A glutamate lies on a strand of the thiamine biosynthesis protein ThiS from Thermodesulfobacteriota, where it meets both a tyrosine and an arginine of the starting antibody Fv. ThiS is the target here, and the site around this glutamate mixes other charged side chains with glycine-containing loops and hydrophobic patches.

Target sequence: MDIICNGEQKNISPLTTLQDLALTLGLNPRGIVAELNGKIVEHGSFAEHTLREGDRVELIRFVGGG

Starting antibody: VH: QVQLQQSGTELMRPGASVKISCKAFGYTFTSSYMNWMKQRPGQGLDWIGYIYPKSGIATNNRKFKGKATLTVDRSSSTAYMELSSLTSEDSAVYYCARRGKLTLILDYWGQGTLVTVSA VL: DIVLTQSPTYLAVSLGQRATISCRASESFPEGVPNFLHWYQQKPGQPPKLLIYRASTLQSGIPARFSGSGSRTDFTLTINPVETDDVATYYCQQALQRPTTFGSGTKLEIK

Co-folded model of the target and the binder:
Amino acid sequence: MDIICNGEQKNISPLTTLQDLALTLGLNPRGIVAELNGKIVEHGSFAEHTLREGDRVELIRFVGGG
Amino acid sequence: QVQLQQSGTELMRPGASVKISCKAFGYTFTSSYMNWMKQRPGQGLDWIGYIYPKSGIATNNRKFKGKATLTVDRSSSTAYMELSSLTSEDSAVYYCARRGKLTLILDYWGQGTLVTVSA
Amino acid sequence: DIVLTQSPTYLAVSLGQRATISCRASESFPEGVPNFLHWYQQKPGQPPKLLIYRASTLQSGIPARFSGSGSRTDFTLTINPVETDDVATYYCQQALQRPTTFGSGTKLEIK
Repeated sequence: MDIICNGEQKNISPLTTLQDLALTLGLNPRGIVAELNGKIVEHGSFAEHTLREGDRVELIRFVGGG
Repeated sequence: QVQLQQSGTELMRPGASVKISCKAFGYTFTSSYMNWMKQRPGQGLDWIGYIYPKSGIATNNRKFKGKATLTVDRSSSTAYMELSSLTSEDSAVYYCARRGKLTLILDYWGQGTLVTVSA
Repeated sequence: DIVLTQSPTYLAVSLGQRATISCRASESFPEGVPNFLHWYQQKPGQPPKLLIYRASTLQSGIPARFSGSGSRTDFTLTINPVETDDVATYYCQQALQRPTTFGSGTKLEIK
């Protein structure tokens, strides 16, 4: 199925969660937040969010002090 | 150093369309989102939408659906916003602003483009 | 959409004193993630300039007399001491949810 991830179309497997997506992209879930369809989701909830066709995801890093 | 240069003032008639530009300097154009904002005189800012230049994929505020169309020309490092079916409500200063791909921060802004639509 | 209500709309402060600008959100910012609430300064005829991001982090090149604080629904920009260069309109912005929205602004003047 197709999603928009960080501004680019990405094909992913059915039942992929936000946690699966972050790990696939080499991101540490504890160091990011996701904006899923316009709303912020904290990393502790990533495994509970199964992605759907056409979802728009922004994976956002936060940097201490920066 | 990072700079966004916008096209000049536009004096328009109702019902026309206008396309304004935002040329990027001093960074990799395709690595950051380009955002557009509207500011009417004496009022706050409204977010119009953003476009990711690498993919050309845009996301618009529903408030501007059918009003604003966002595009890019990667070869000239230029973002465009086209406003259609102009009315006096579209008279404003329009800004482009850069957002980092992995951030939600609008760190560099263009100088603004004044669009005036005659009543 | 999240509405940001700024107060006061107009603020007159003596040179060298403290200015305090409030931004109240119509929805609570969640705890456990960064507060995606940003502050901008806008002088007449100029675009907004980023001052503070994520509620309390000072942007590079901004004087330390600017500071931000707050959580949940209530956020504050503080300017101490106020200088003549600070005459401007100040806006808060939320990036918690789309559409990102801005406060109505606070105009700072020297009395």

All structures and binding effects here are model predictions, so experiments might show something different. HC and LC mark residues of the antibody's heavy and light chains, numbered sequentially along each chain. Each design is compared with the parent sequence, meaning the best one so far.

## Design 1: HC Ile57

Problem: Categorise HC isoleucine 57 to aspartate: affinity-enhancing, affinity-reducing, or affinity-neutral.

Solution: Predicted to be strongly affinity-reducing. In the parent sequence, this CDR-H2 isoleucine rests against target Ile4, a hydrophobic strand residue. With aspartate, the antibody cannot be placed reliably on the target, so there are no new contacts to inspect. A plausible reason is that a short, charged side chain pays to shed water beside Ile4 and gets little back. Isoleucine stays.

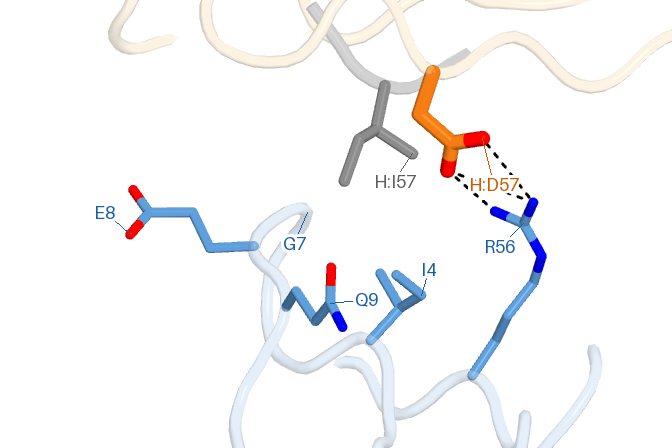
HC isoleucine 57 to aspartate, with the old side chain in gray, the new one in orange, and target residues including Ile4 and Glu8 in blue. Only one of the repeated predictions is pictured each time, with dashes for its possible hydrogen bonds; the description keeps to bonds found in a majority of the models.

## Design 2: LC Arg98

Problem: LC arginine 98 to lysine would impair recognition of the target. True?

Solution: Not true; recognition is predicted to improve. The CDR-L3 arginine forms a salt bridge with target Glu35 and lies against target Gly38, with a hydrogen bond joining their backbones. Lysine preserves all this, packs against Glu35 and also pairs with target Glu58. Nearby, HC Tyr50 gains a hydrogen bond to Glu58. The compact charged tip of lysine may fit this acidic spot better than the broad, flat end of arginine. The mutation is carried forward.

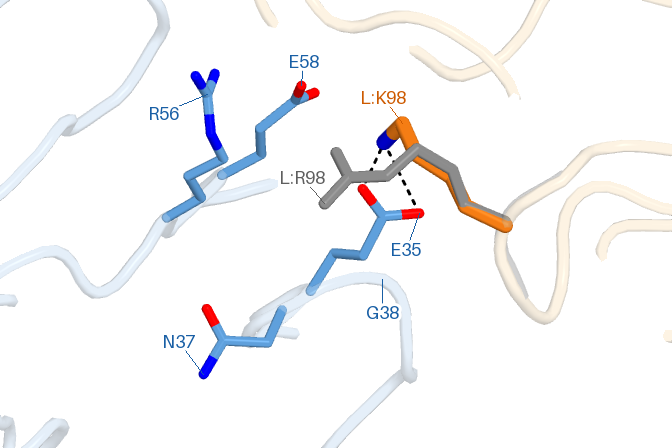
LC arginine 98 to lysine, shown with target Glu35, Gly38 and Glu58.

## Design 3: LC Lys98

Problem: How does LC lysine 98 to serine look for binding?

Solution: Poor; predicted binding deteriorates. Serine still touches target Gly38 and keeps the backbone hydrogen bond, but it is short and uncharged, and the salt bridges to target Glu35 and Glu58 disappear. This suggests that the position needs a positive charge reaching the acidic patch as well as its backbone contact. The parent sequence keeps lysine.

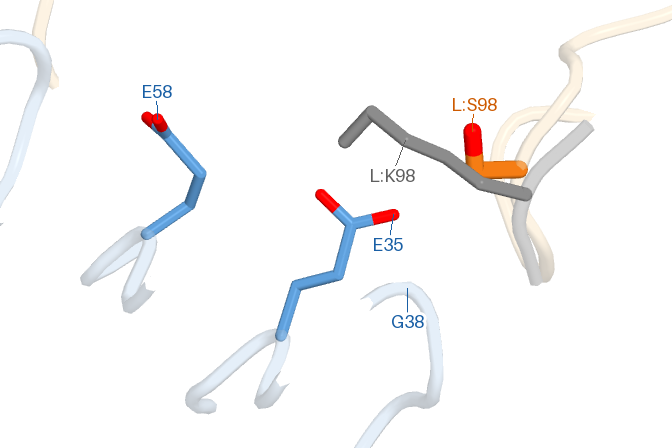
LC lysine 98 to serine, beside target Glu35, Gly38 and Glu58.

## Design 4: HC Thr59

Problem: Does HC threonine 59 to tryptophan improve binding, or is it a liability?

Solution: It improves predicted binding. The CDR-H2 threonine offers a hydrogen bond to target Arg56. Tryptophan gives that up and spreads across the target loop residues Asn37, Gly38 and Arg56. Meanwhile, the backbone of HC Ala58 picks up a hydrogen bond to Arg56, and HC Tyr50 settles against target Glu58. The large ring probably helps by covering surface that threonine cannot reach, while Arg56 still has a polar partner. Tryptophan joins the parent sequence.

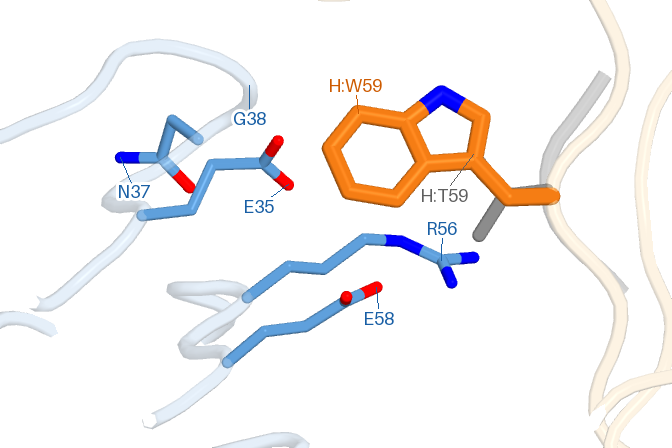
HC threonine 59 to tryptophan, with target residues including Asn37, Gly38 and Arg56.

## Design 5: HC Thr103

Problem: Is the interaction with the target likely to be reinforced by HC threonine 103 to serine?

Solution: No, it is predicted to stay much as it is. This CDR-H3 threonine only grazes target Ile60, and serine does the same. The mutation keeps the hydroxyl and removes a methyl group that apparently contributes little to the interface. Threonine is retained.

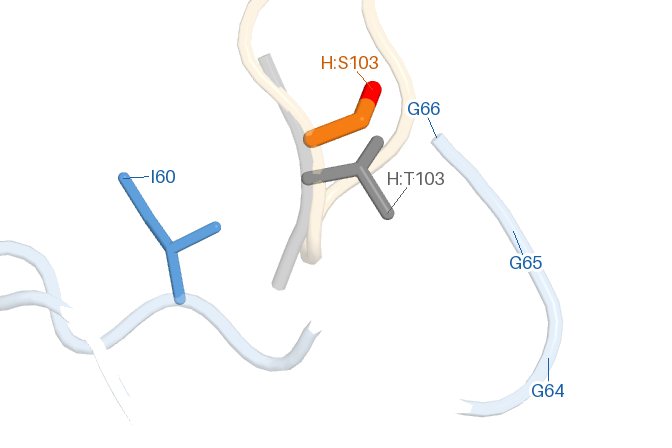
HC threonine 103 to serine, near target Ile60 and Gly64 through Gly66.

## Design 6: LC Phe36

Problem: Categorise LC phenylalanine 36 to isoleucine as affinity-enhancing, affinity-reducing, or affinity-neutral.

Solution: Affinity-neutral, by prediction. The CDR-L1 phenylalanine covers a hydrophobic patch made of target Val33, Ile40 and Ile60. Isoleucine reaches only Ile40, and LC Val33 also loses touch with target Val33. The contacts alone do not explain why these losses cost so little, though a smaller hydrophobic group may be enough here. The mutation is not adopted.

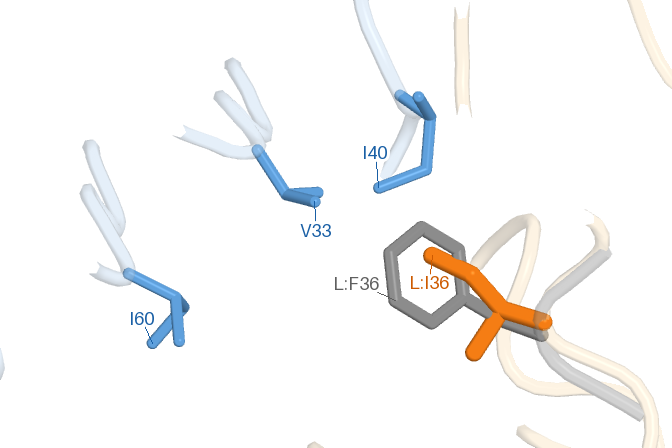
LC phenylalanine 36 to isoleucine, with target Val33, Ile40 and Ile60.

## Design 7: LC Leu96

Problem: LC leucine 96 to serine would impair recognition of the target. True?

Solution: Not true; modelled recognition stays steady. The CDR-L3 leucine leans on target Ile40, and their backbones share a hydrogen bond. Serine keeps that bond but loses the packing, while LC Pro30 comes into contact with Ile40. The surviving backbone bond and the substitute contact may together account for the tolerance. Leucine remains in the parent sequence.

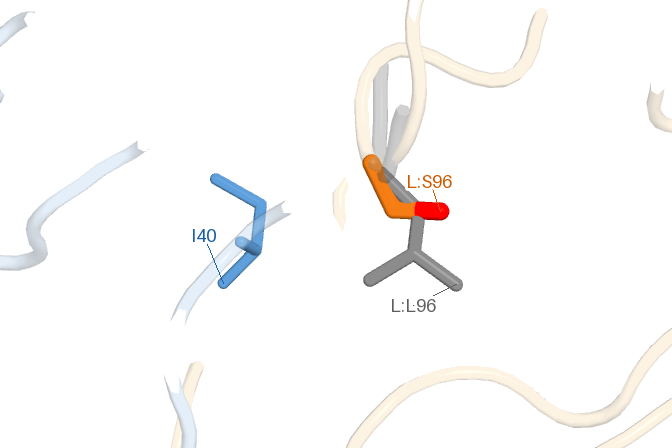
LC leucine 96 to serine, next to target Ile40.

## Design 8: LC Gln97

Problem: How does LC glutamine 97 to histidine look for binding?

Solution: Unremarkable, with predicted binding essentially unchanged. Glutamine in CDR-L3 lies against target Lys39, and histidine takes over the same contact. Both are polar side chains of moderate size, and either seems able to provide a surface for the lysine to rest on. Glutamine stays.

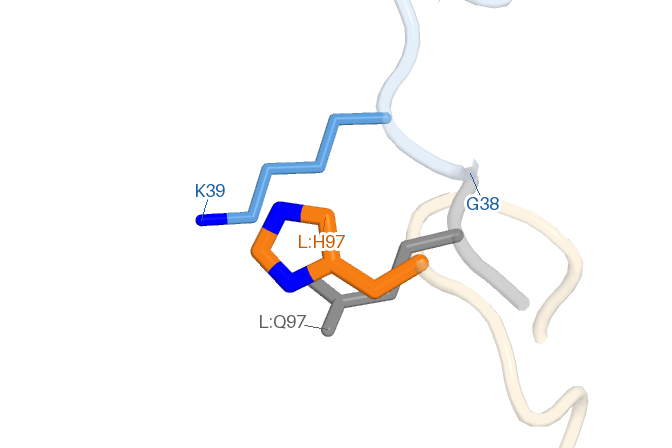
LC glutamine 97 to histidine, alongside target Gly38 and Lys39.

## Design 9: HC Thr103

Problem: Does HC threonine 103 to valine improve binding, or is it a liability?

Solution: Neither; it is computed to be neutral. Valine replaces the hydroxyl with a methyl group, and the faint contact with target Ile60 no longer persists. Elsewhere, HC Tyr33 gains a hydrogen bond and packing with target Glu58, while HC Tyr50 stops packing there. The salt bridges from HC Lys101 to target Glu8 and from LC Lys98 to Glu58 are lost. These changes may offset one another, so a missing salt bridge need not mean a poorer design. The parent sequence is unchanged.

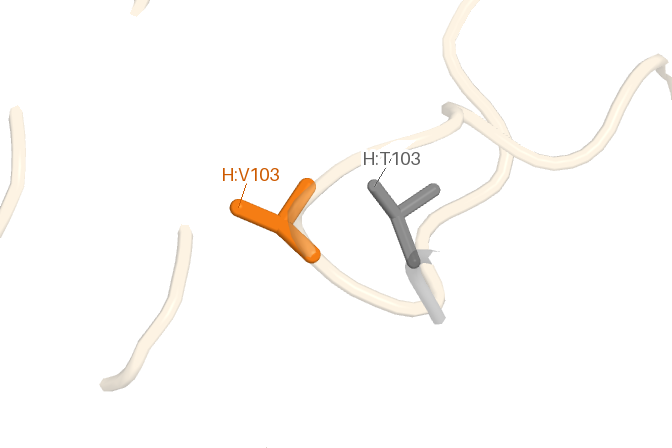
HC threonine 103 to valine, with the old binder laid onto the new pose and no target residue close enough to be drawn.

## Design 10: LC Lys98

Problem: Is the interaction with the target likely to be reinforced by LC lysine 98 to proline?

Solution: No, it is predicted to be severely undermined. Lysine supplies salt bridges to target Glu35 and Glu58 and a backbone hydrogen bond to target Gly38. The proline design yields no trustworthy arrangement of the complex, so the cause must be inferred. Proline has no charge, lacks a backbone amide hydrogen and restricts the shape of the loop, which could disrupt the charge pairing and the backbone contact at once. Lysine is kept.

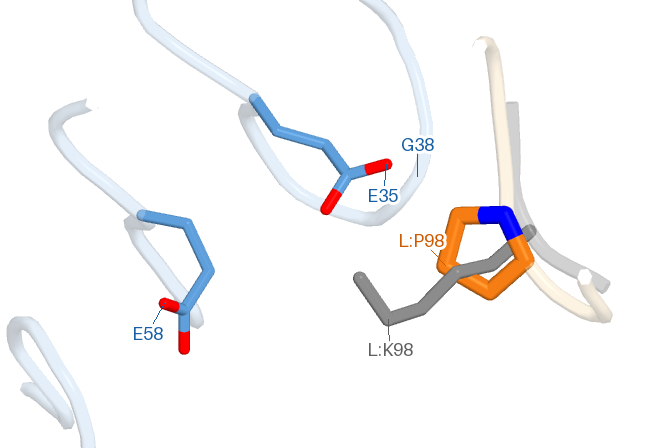
LC lysine 98 to proline, shown with target Glu35, Gly38 and Glu58.

## Design 11: LC Arg54

Problem: Categorise LC arginine 54 to isoleucine: affinity-enhancing, affinity-reducing, or affinity-neutral.

Solution: Expected to be affinity-neutral. In the parent sequence, this CDR-L2 arginine merely brushes target Arg61, Phe62 and Val63. Isoleucine makes no lasting contact. The backbone hydrogen bond between HC Leu102 and target Arg61 also drops out, as does the contact between LC Val33 and target Val33, without an evident penalty. The arginine seems to be peripheral, but replacing it brings no advantage and it stays.

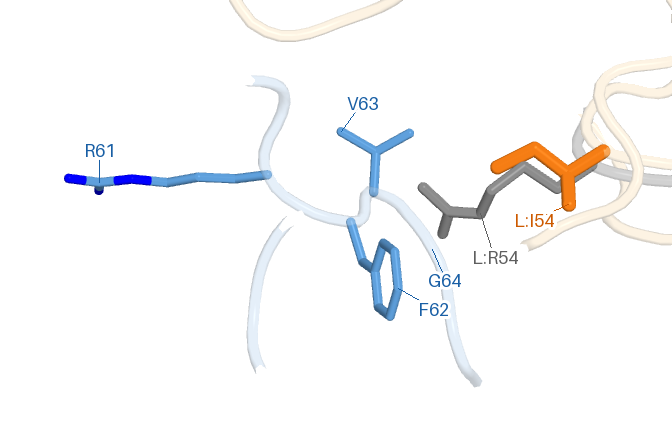
LC arginine 54 to isoleucine, near target Arg61, Phe62 and Val63.

## Design 12: HC Tyr52

Problem: HC tyrosine 52 to arginine would impair recognition of the target. True?

Solution: True, recognition is predicted to be impaired. The CDR-H2 tyrosine lies against target Gly7 and Glu8. Arginine still touches Gly7, and adds a salt bridge with Glu8 and a hydrogen bond to the backbone of target Asn6. However, HC Lys101 loses its own salt bridge with Glu8 and its packing against Asn6. At target Glu58, HC Tyr33 gains a hydrogen bond and takes over packing from HC Tyr50.

Most of these indirect changes also occur in the neutral Design 9, which points toward a local cause. Arginine may simply displace an existing partner of Glu8 while sacrificing a ring that suits this surface. Tyrosine is retained.

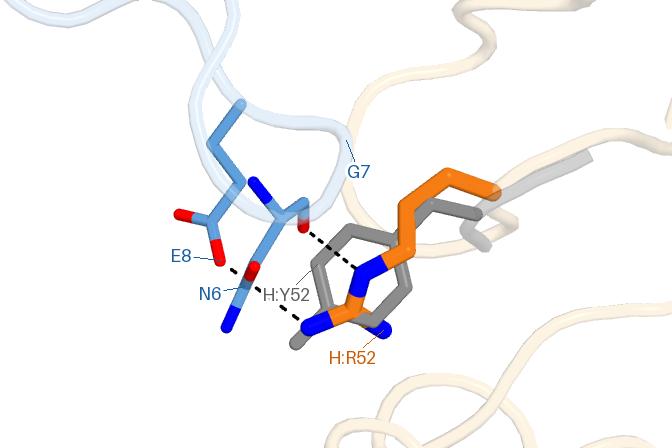
HC tyrosine 52 to arginine, with target Asn6, Gly7 and Glu8.

## Design 13: LC Lys98

Problem: How does LC lysine 98 to arginine look for binding?

Solution: Very poor; predicted binding deteriorates sharply. Like lysine, the restored arginine forms salt bridges with target Glu35 and Glu58 and keeps the packing and backbone bond at target Gly38. It also presses against Glu35. HC Tyr33 gains a hydrogen bond and packing with Glu58, while HC Tyr50 loses its packing there.

These contacts do not explain so large a drop, and they show that reaching Glu58 cannot be the whole advantage of lysine. The bulkier arginine may fit less comfortably, particularly now that HC Trp59 also lies against Gly38. The parent sequence keeps lysine.

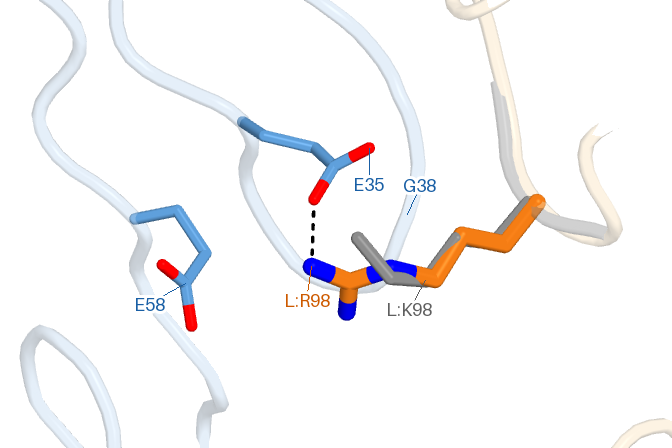
LC lysine 98 to arginine, beside target Glu35, Gly38 and Glu58.

## Design 14: HC Leu102

Problem: Does HC leucine 102 to tryptophan improve binding, or is it a liability?

Solution: It improves binding in the model. The CDR-H3 leucine engages the target through a backbone hydrogen bond with Arg61. Tryptophan keeps this bond and lays its ring against target Leu27, Leu59 and Arg61. The neighbouring HC Lys101 also gains a backbone hydrogen bond to target Asn6. The benefit probably comes from covering hydrophobic surface beyond the reach of leucine, from a position whose backbone is already anchored. The mutation is carried forward.

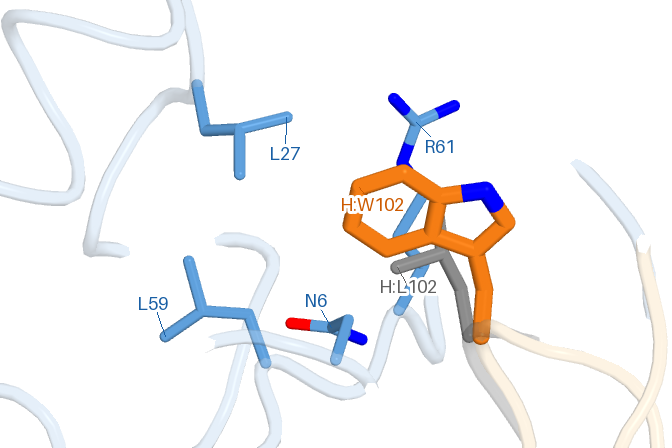
HC leucine 102 to tryptophan, with target Asn6, Leu27, Leu59 and Arg61.

## Design 15: LC Phe36

Problem: Is the interaction with the target likely to be reinforced by LC phenylalanine 36 to tyrosine?

Solution: No, the prediction leaves it about the same. Phenylalanine touches target Val33, Ile40 and Ile60, whereas tyrosine retains only Val33. HC Lys101 also loses its backbone hydrogen bond to target Asn6. The added hydroxyl finds no partner on the target, and, as with isoleucine, reduced coverage of this patch appears tolerable. Phenylalanine stays.

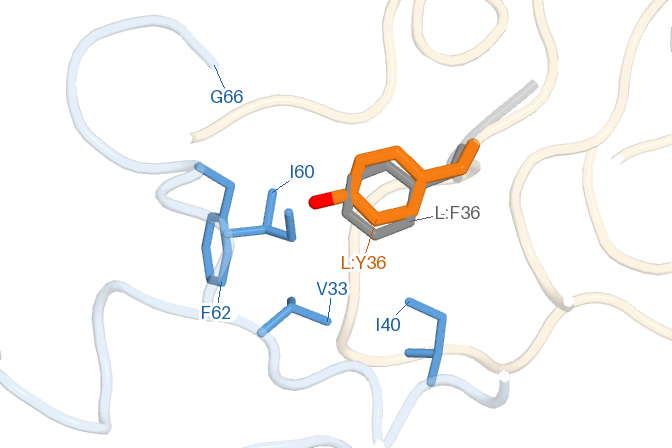
LC phenylalanine 36 to tyrosine, with target residues including Val33, Ile40 and Ile60.

## Design 16: HC Thr103

Problem: Categorise HC threonine 103 to serine, now beside HC Trp102: affinity-enhancing, affinity-reducing, or affinity-neutral.

Solution: Again predicted to be affinity-neutral. Threonine makes only glancing contact with target Ile60 and Gly66, and serine only with Ile60. Even with a larger neighbour, this side chain seems to have little part in the interface. The mutation is not kept.

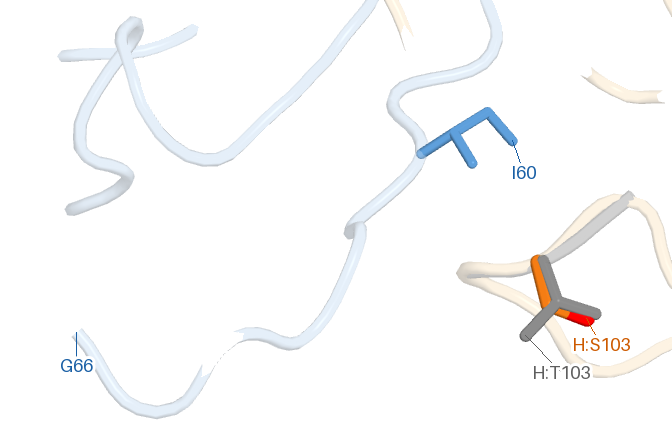
HC threonine 103 to serine, near target Ile60 and Gly66.

## Design 17: LC Arg54

Problem: LC arginine 54 to asparagine would impair recognition of the target. True?

Solution: Not true; recognition is expected to hold steady. In the current parent sequence, arginine donates a hydrogen bond to the backbone of target Gly66. The shorter asparagine loses it and just skims target Val63. Gly66 ends a glycine-rich tail that is probably mobile, so a bond to it may be worth little. Arginine remains.

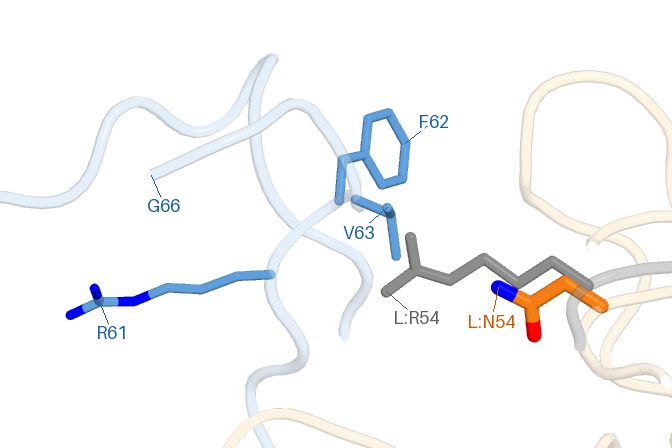
LC arginine 54 to asparagine, shown with target Arg61, Phe62, Val63 and Gly66.

## What the predictions favour

The best sequence is that of Design 14, which combines LC arginine 98 to lysine, HC threonine 59 to tryptophan and HC leucine 102 to tryptophan. It is predicted to bind far better than the starting antibody, and its interface is modelled with confidence.

Final antibody: VH: QVQLQQSGTELMRPGASVKISCKAFGYTFTSSYMNWMKQRPGQGLDWIGYIYPKSGIAWNNRKFKGKATLTVDRSSSTAYMELSSLTSEDSAVYYCARRGKWTLILDYWGQGTLVTVSA VL: DIVLTQSPTYLAVSLGQRATISCRASESFPEGVPNFLHWYQQKPGQPPKLLIYRASTLQSGIPARFSGSGSRTDFTLTINPVETDDVATYYCQQALQKPTTFGSGTKLEIK

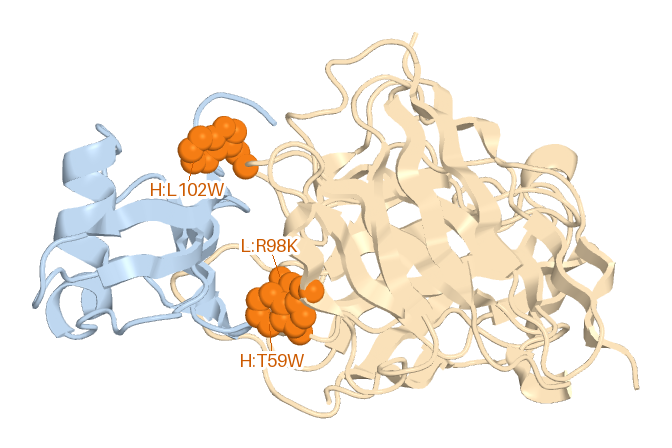
The whole final complex, with the target in pale blue, the antibody in pale orange and the side chains that differ from the start as orange spheres.

At the acidic patch formed by target Glu35 and Glu58, the predictions favour lysine at LC position 98, with its backbone bonded to target Gly38. They also favour large aromatic side chains where there is surface to cover: HC Trp59 over target Asn37, Gly38 and Arg56, and HC Trp102 over target Leu27, Leu59 and Arg61. Around target Ile4, Gly7 and Glu8, they support keeping the hydrophobic HC Ile57 and the aromatic HC Tyr52. HC Arg99 pairs with target Glu58, and HC Lys54 and Lys101 with target Glu8, although no mutation tests those antibody residues directly.

HC position 103 and LC positions 36, 54, 96 and 97 accept the replacements tried with little predicted effect. The changes to avoid are aspartate at HC position 57, arginine at HC position 52, and serine, proline or even arginine at LC position 98. A complementary charge alone is not enough in these predictions, which favour side chains that also suit the local shape and leave the backbone hydrogen bonds in place.